Q: The target is an anti-sigma factor antagonist from Streptomyces, and the binder is a 63-residue three-helix minibinder.
Target sequence: MPPHHGARPRPLPSEQTAATADISVVSLHGAIDHHTVDDLSDTLLFPRGTAAARTVINLSAVTFIDSSGINAFITAHHAAQRAGGWLRLAGPIEPVLRVIQIVGLDEIMGCYPSTRRALAA
Starting binder sequence: SSEDAKRLLESVKRDIEEVRDDPELYAFYIRQKERLVRYFRENGLLSSEVEAIIREIEEILNR
How does the starting design sit on the target?

A: Its first two helices make the contacts. On helix 1, R7 and L8 lie near the target's F64, D66 and I70, S11 hydrogen-bonds to S67, and R14 reaches H34 and D66. On helix 2, L25, Y29 and Q32 meet the target's N71, F28 covers I74, R35 pairs with E107, and L36 and Y39 rest on I102. All structures and outcomes here are computed: they are a model's predictions, and no experiment has tested them.

Q: Following L8->P and Q32->N, how does the candidate compare with the working design in its binding to the target?

A: It is predicted to bind far worse, and the working design stays unchanged. L8 sits among the target's D66, S67, I70, V99 and V103, while Q32 packs against S67 and V103 and hydrogen-bonds to N71. With both replaced, the model finds no trustworthy placement. Proline tends to break helices, which may be the cause, but the pair is not tested separately.

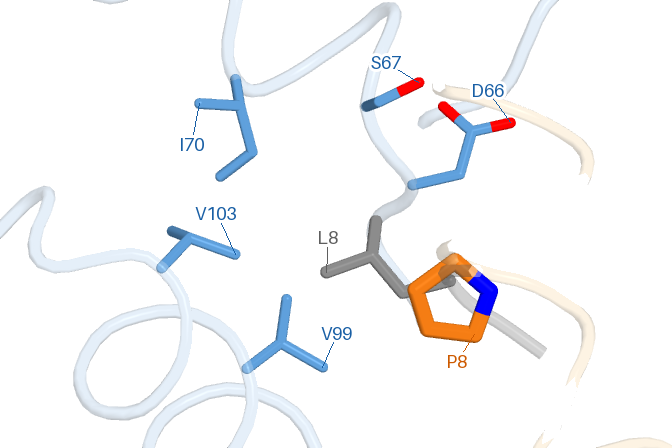
Close-up of L8->P, with the old side chain gray, the new one orange and the target's D66, S67, I70, V99 and V103 blue. Only one of the repeated predictions is pictured each time, with dashes for its possible hydrogen bonds; the description keeps to bonds found in a majority of the models.

Q: Could F28->V, R35->E and Y39->M together give the binder a tighter hold?

A: No, the predicted hold is much looser, so all three are dropped. In the working design F28 packs on the target's I74, Y39 on I102, and R35 forms a salt bridge with E107 and hydrogen-bonds to the backbone of V103. The candidate has no reliable pose. E35 would put a negative charge near the target's negative E107, a plausible contributor among three changes.

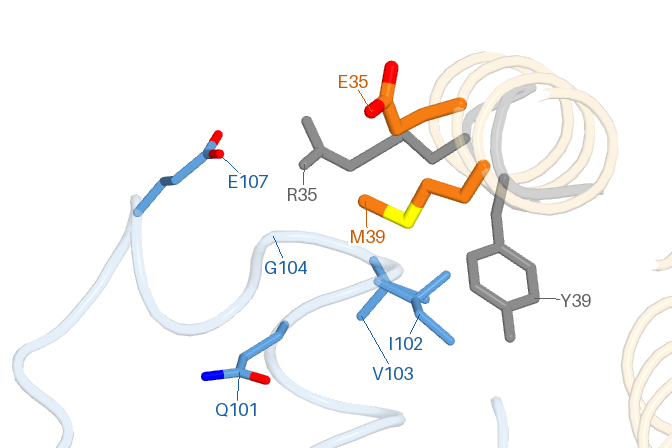
Close-up of R35->E and Y39->M laid onto the earlier design's pose, with the target's Q101, I102, V103, G104 and E107.

Q: What happens to binding with S1->K, L8->M and S11->D?

A: It is expected to go down sharply, and the working design is kept. S1 only grazes the target's R98, but L8 is buried among D66, S67, I70, V99 and V103, and S11 packs on D66 and hydrogen-bonds to S67. Again no dependable pose emerges. D11 would face the target's D66 with the same charge, which may hurt, though the three replacements cannot be told apart.

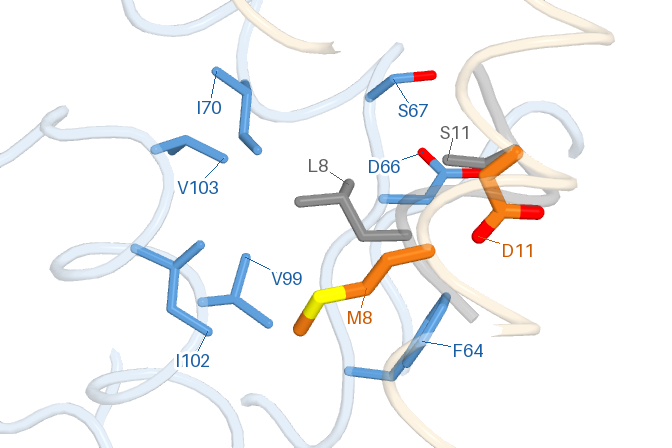
Close-up of L8->M and S11->D laid onto the earlier design's pose, with the target's F64, D66, S67, I70, V99, I102 and V103.

Q: Following S11->H alone, how does the candidate compare?

A: It is predicted to bind far worse than the working design, which remains in place. As the only change, this replacement is responsible. S11 is a small residue held against the target's D66 and hydrogen-bonded to S67, and with H11 the model loses its confident placement. Histidine is much bulkier than serine, so a lack of room is the likely reason.

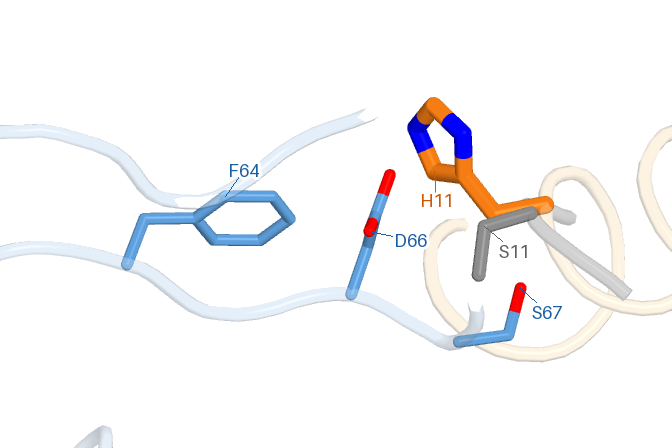
Close-up of S11->H laid onto the earlier design's pose, with the target's F64, D66 and S67.

Q: Could L25->Q and Q32->I give a tighter hold?

A: Yes, a much tighter one by prediction, and both replacements are carried forward. L25 merely packs on the target's N71, whereas Q25 hydrogen-bonds to it. Q32 gives up its own bond to N71, and I32 lightly touches S67, I70 and V103. Elsewhere, the binder's D4 now packs on F64, while Y29 loses its bond to N71. A polar side chain plausibly suits polar N71, but the two changes share the credit.

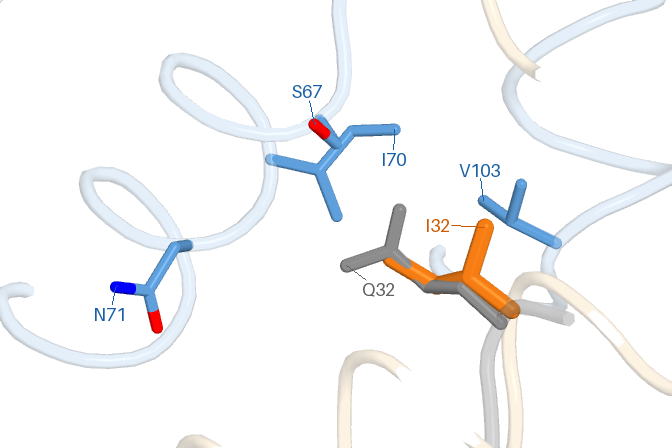
Close-up of Q32->I with the target's S67, I70, N71 and V103.

Q: What happens to binding with S1->V, D4->R and R14->S?

A: It likely goes down, and the working design stands. V1 packs on the target's R98, and R4 packs on F64, P95 and V99 and hydrogen-bonds to the backbone of T63. S14, however, has no lasting contact, where R14 bonded to H34 and paired with D66. Binder residue L36 also loses I102. Serine is too short and uncharged to replace arginine, a possible reason within this mixed set.

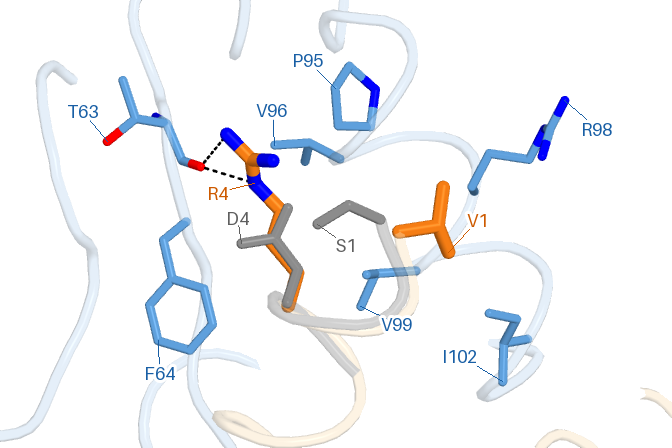
Close-up of S1->V and D4->R with the target's T63, F64, P95, V96, R98, V99 and I102.

Q: Following S1->L alone, how does the candidate compare?

A: It is predicted to bind worse, so S1 is retained. The serine only brushes the target's P95 and R98, while L1 packs on R98 and I102. The added contact does not bring better predicted binding, and the contacts do not explain why.

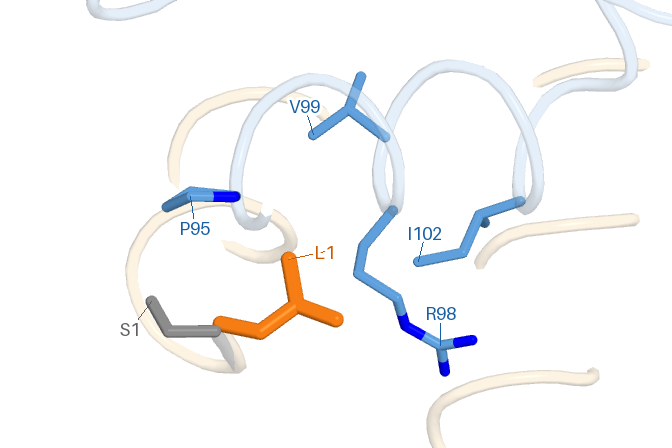
Close-up of S1->L with the target's P95, R98, V99 and I102.

Q: Could R7->Y and R14->V improve the hold?

A: No, the predicted hold is far looser, and neither is kept. Y7 still packs on the target's F64, as R7 does. V14 loses R14's contacts with H34 and D66, and the binder's D4 leaves F64. New hydrogen bonds from D15 to S67 and the backbone of S68, plus packing of I32 on V103, do not compensate. Valine's inability to form a salt bridge may matter, but R7->Y could contribute too.

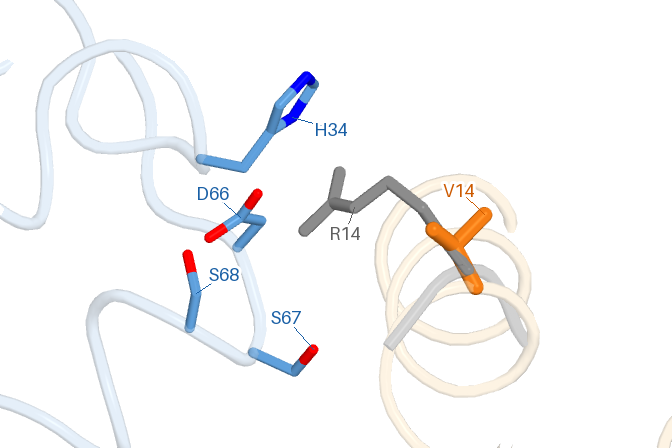
Close-up of R14->V with the target's H34, D66, S67 and S68.

Q: What happens to binding with R14->K and F28->L?

A: It likely goes down, leaving the working design as it was. K14 keeps the positive charge yet holds neither H34 nor D66 of the target steadily. L28 still packs on N71 and I74 but loses I70, which I32 picks up, and D4 drops F64. Charge alone may not replace arginine at position 14, though the loss of the ring at position 28 is an equally open explanation.

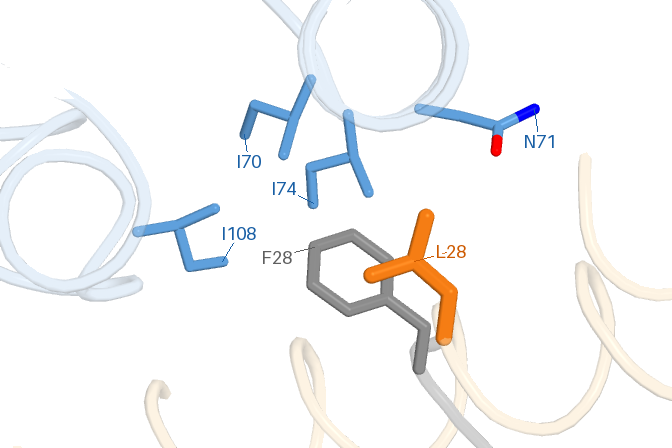
Close-up of F28->L with the target's I70, N71, I74 and I108.

Q: Following R7->F and F28->Y, how does the candidate compare?

A: It is predicted to bind far worse, and both are discarded. F7 keeps packing on the target's F64. Y28 gains a hydrogen bond to H78 and keeps I74, but loses I70 and N71; D4 again leaves F64. Tyrosine's added polarity may fit poorly beside the isoleucines, although the pair leaves the blame shared.

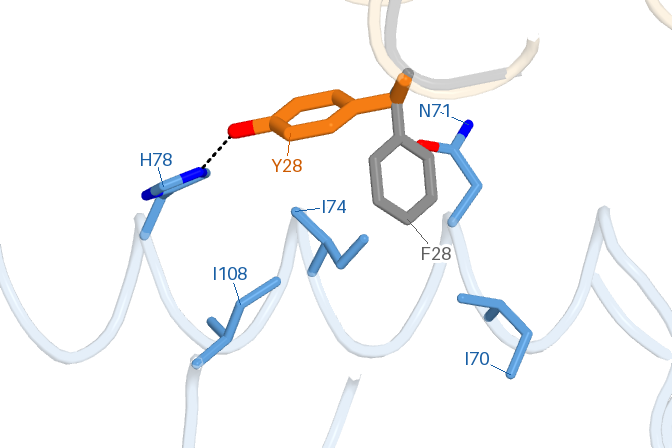
Close-up of F28->Y with the target's I70, N71, I74, H78 and I108.

Q: Could D4->E and N62->R tighten the hold?

A: No, the hold is predicted to stay similar, and the working design is not changed. E4 packs on the target's F64 and P95, where D4 reaches only F64, and I32 gains V103. Residue 62, on helix 3, has no steady target contact before or after. Position 4 keeps its negative charge, which may be why so little changes.

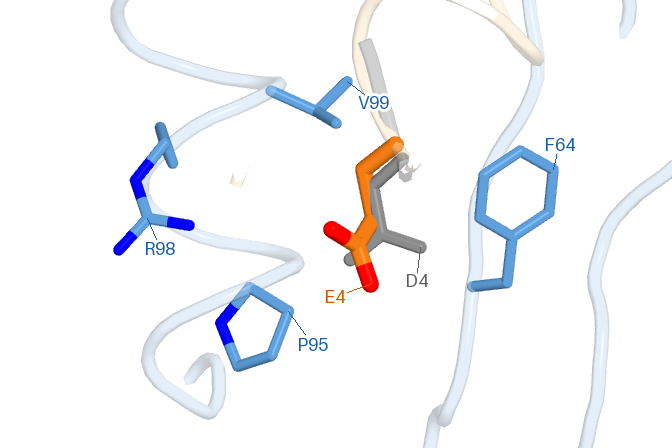
Close-up of D4->E with the target's F64, P95, R98 and V99.

Q: What happens to binding with D15->N, F28->I and Y29->A?

A: It likely goes down, and none is adopted. N15 hydrogen-bonds to and packs on the target's S67, which D15 only grazes. But I28 keeps just I74 of F28's contacts with I70, N71 and I74, and A29 gives up Y29's packing on S67. S11 also loses its bond to S67. Losing two large aromatic side chains is a reasonable explanation, though not an isolated one.

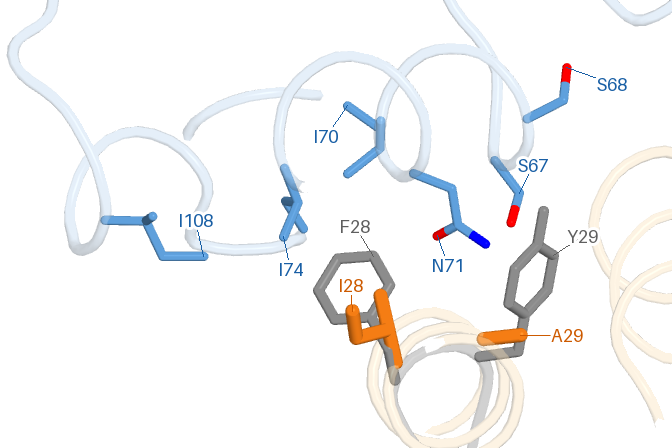
Close-up of F28->I and Y29->A with the target's S67, S68, I70, N71, I74 and I108.

Q: Following D4->M alone, how does the candidate compare?

A: It is predicted to bind better, and M4 joins the working design. D4 packs on the target's F64; M4 packs on F64 and P95. Nearby, L8 shifts from S67 toward F64 and V99, and D15 gains a hydrogen bond to S67. E4 reaches the same two residues without a predicted gain, so removing the charge beside this nonpolar patch probably helps.

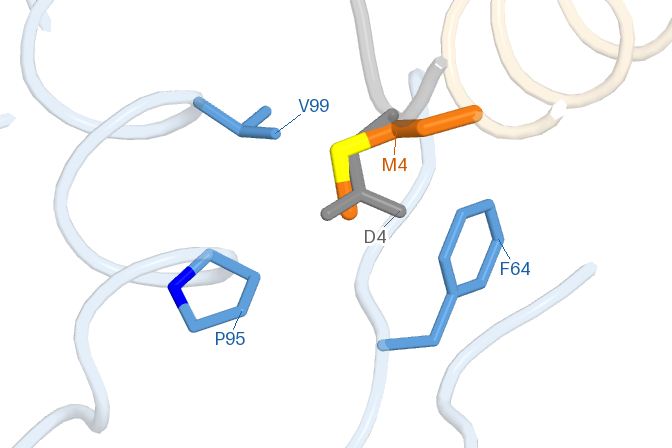
Close-up of D4->M with the target's F64, P95 and V99.

Q: Could D15->L and R35->F give a tighter hold?

A: No, a far looser one is predicted, and the working design persists. D15 hydrogen-bonds to the target's S67 and the backbone of S68. R35 bonds to the backbone of I102, packs on I102 and V103, and pairs with E107. The candidate has no credible pose. Neither new side chain can form hydrogen bonds, a likely problem, but the two effects are not separated.

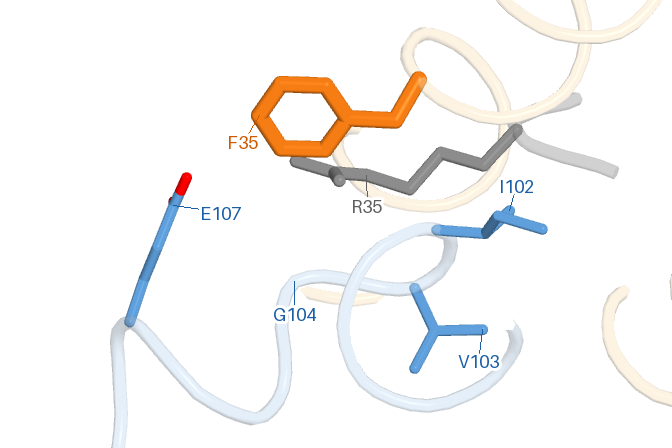
Close-up of R35->F with the target's I102, V103, G104 and E107.

Q: What happens to binding with V12->Y and Y29->L?

A: It is expected to drop sharply, and both are rejected. Y12 packs on the target's S67, which V12 barely meets, while L29 loses Y29's packing on S67 and N71 and its bond to N71. The whole pose shifts, moving L8 from F64 and V99 to S67 and I70. The bulk of Y12 may push the helix aside, but the loss of Y29 could matter as much.

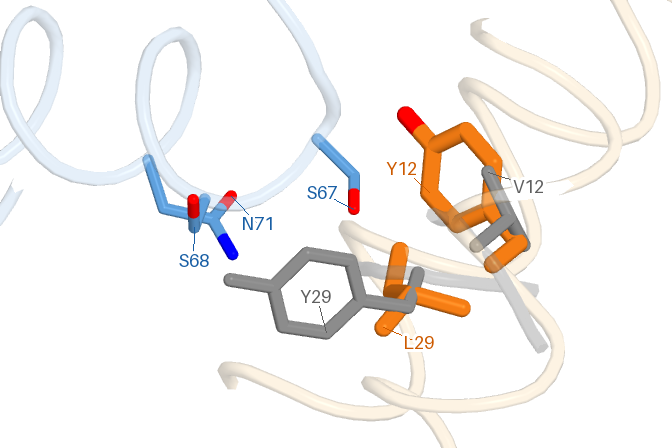
Close-up of V12->Y and Y29->L with the target's S67, S68 and N71.

Q: Following D15->E, L36->F and L61->E, how does the candidate compare?

A: It is predicted to bind better, and all three enter the working design. E15 still packs on the target's S68 but loses D15's hydrogen bonds, and S11 loses its bond to the backbone of S67. L36 only skims I102 and V103, whereas F36 packs on both and on V99. Residue 61 has no steady target contact either way. The larger nonpolar ring at position 36 is a plausible source of the gain, not a proven one.

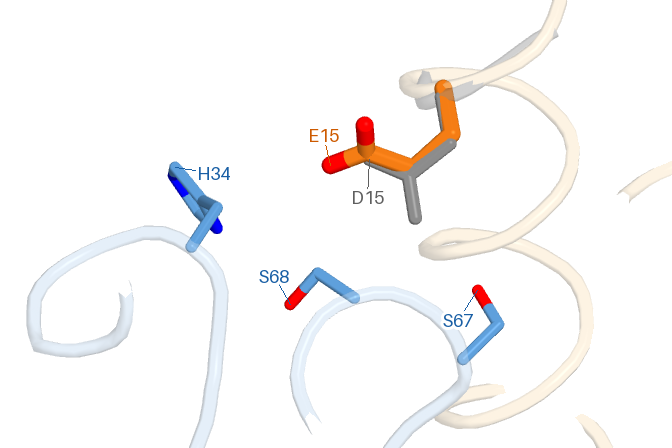
Close-up of D15->E with the target's H34, S67 and S68.

Q: Could V12->A and E18->R improve the hold?

A: No, it is predicted to stay about the same, and neither is taken up. A12 touches the target's S67 as lightly as V12 does. E18 grazes H4, while R18 packs on H5. That new contact seems to add little.

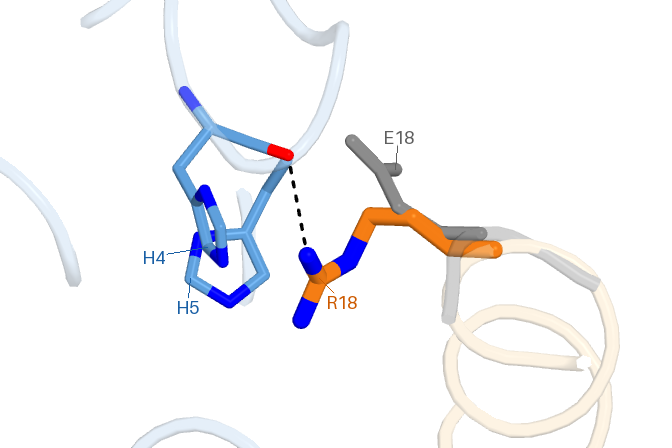
Close-up of E18->R with the target's H4 and H5.

Q: Which design ends up best?

A: It is the working design carrying D4->M, D15->E, L25->Q, Q32->I, L36->F and L61->E, predicted to bind far better than the start.
Final binder sequence: SSEMAKRLLESVKREIEEVRDDPEQYAFYIRIKERFVRYFRENGLLSSEVEAIIREIEEIENR

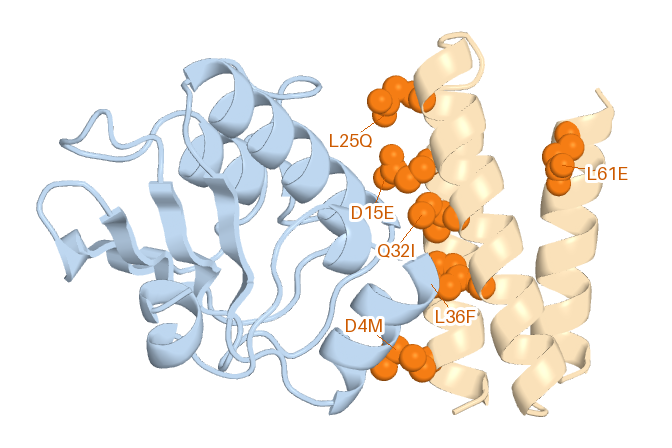
The whole final complex, with the target pale blue, the binder pale orange and the side chains that differ from the start shown as orange spheres.

Q: What does this target want from a binder?

A: The predictions favor a nonpolar side chain at position 4, facing the target's F64, and a small serine at 11, beside D66 and S67. These rest on single changes: M4 helps and H11 hurts badly. S1 is also better left alone than made leucine.

The rest is less certain, because edits came together. On helix 2, Q25 near N71 and I32 near V103 arrive as a favorable pair, and F36 against V99, I102 and V103 comes in a favorable trio. F28 and Y29 look worth keeping, since every replacement tried there belongs to a losing set. The same holds for L8, for R7 and R14 near F64 and H34, and for R35 near I102 and V103. Position 15 seems to favor an acidic residue.

What the predictions advise against is proline within the contacting helices, bulk at 11 and perhaps at 12, and negative charge facing D66 or E107. They also caution that an extra contact does not by itself mean better binding.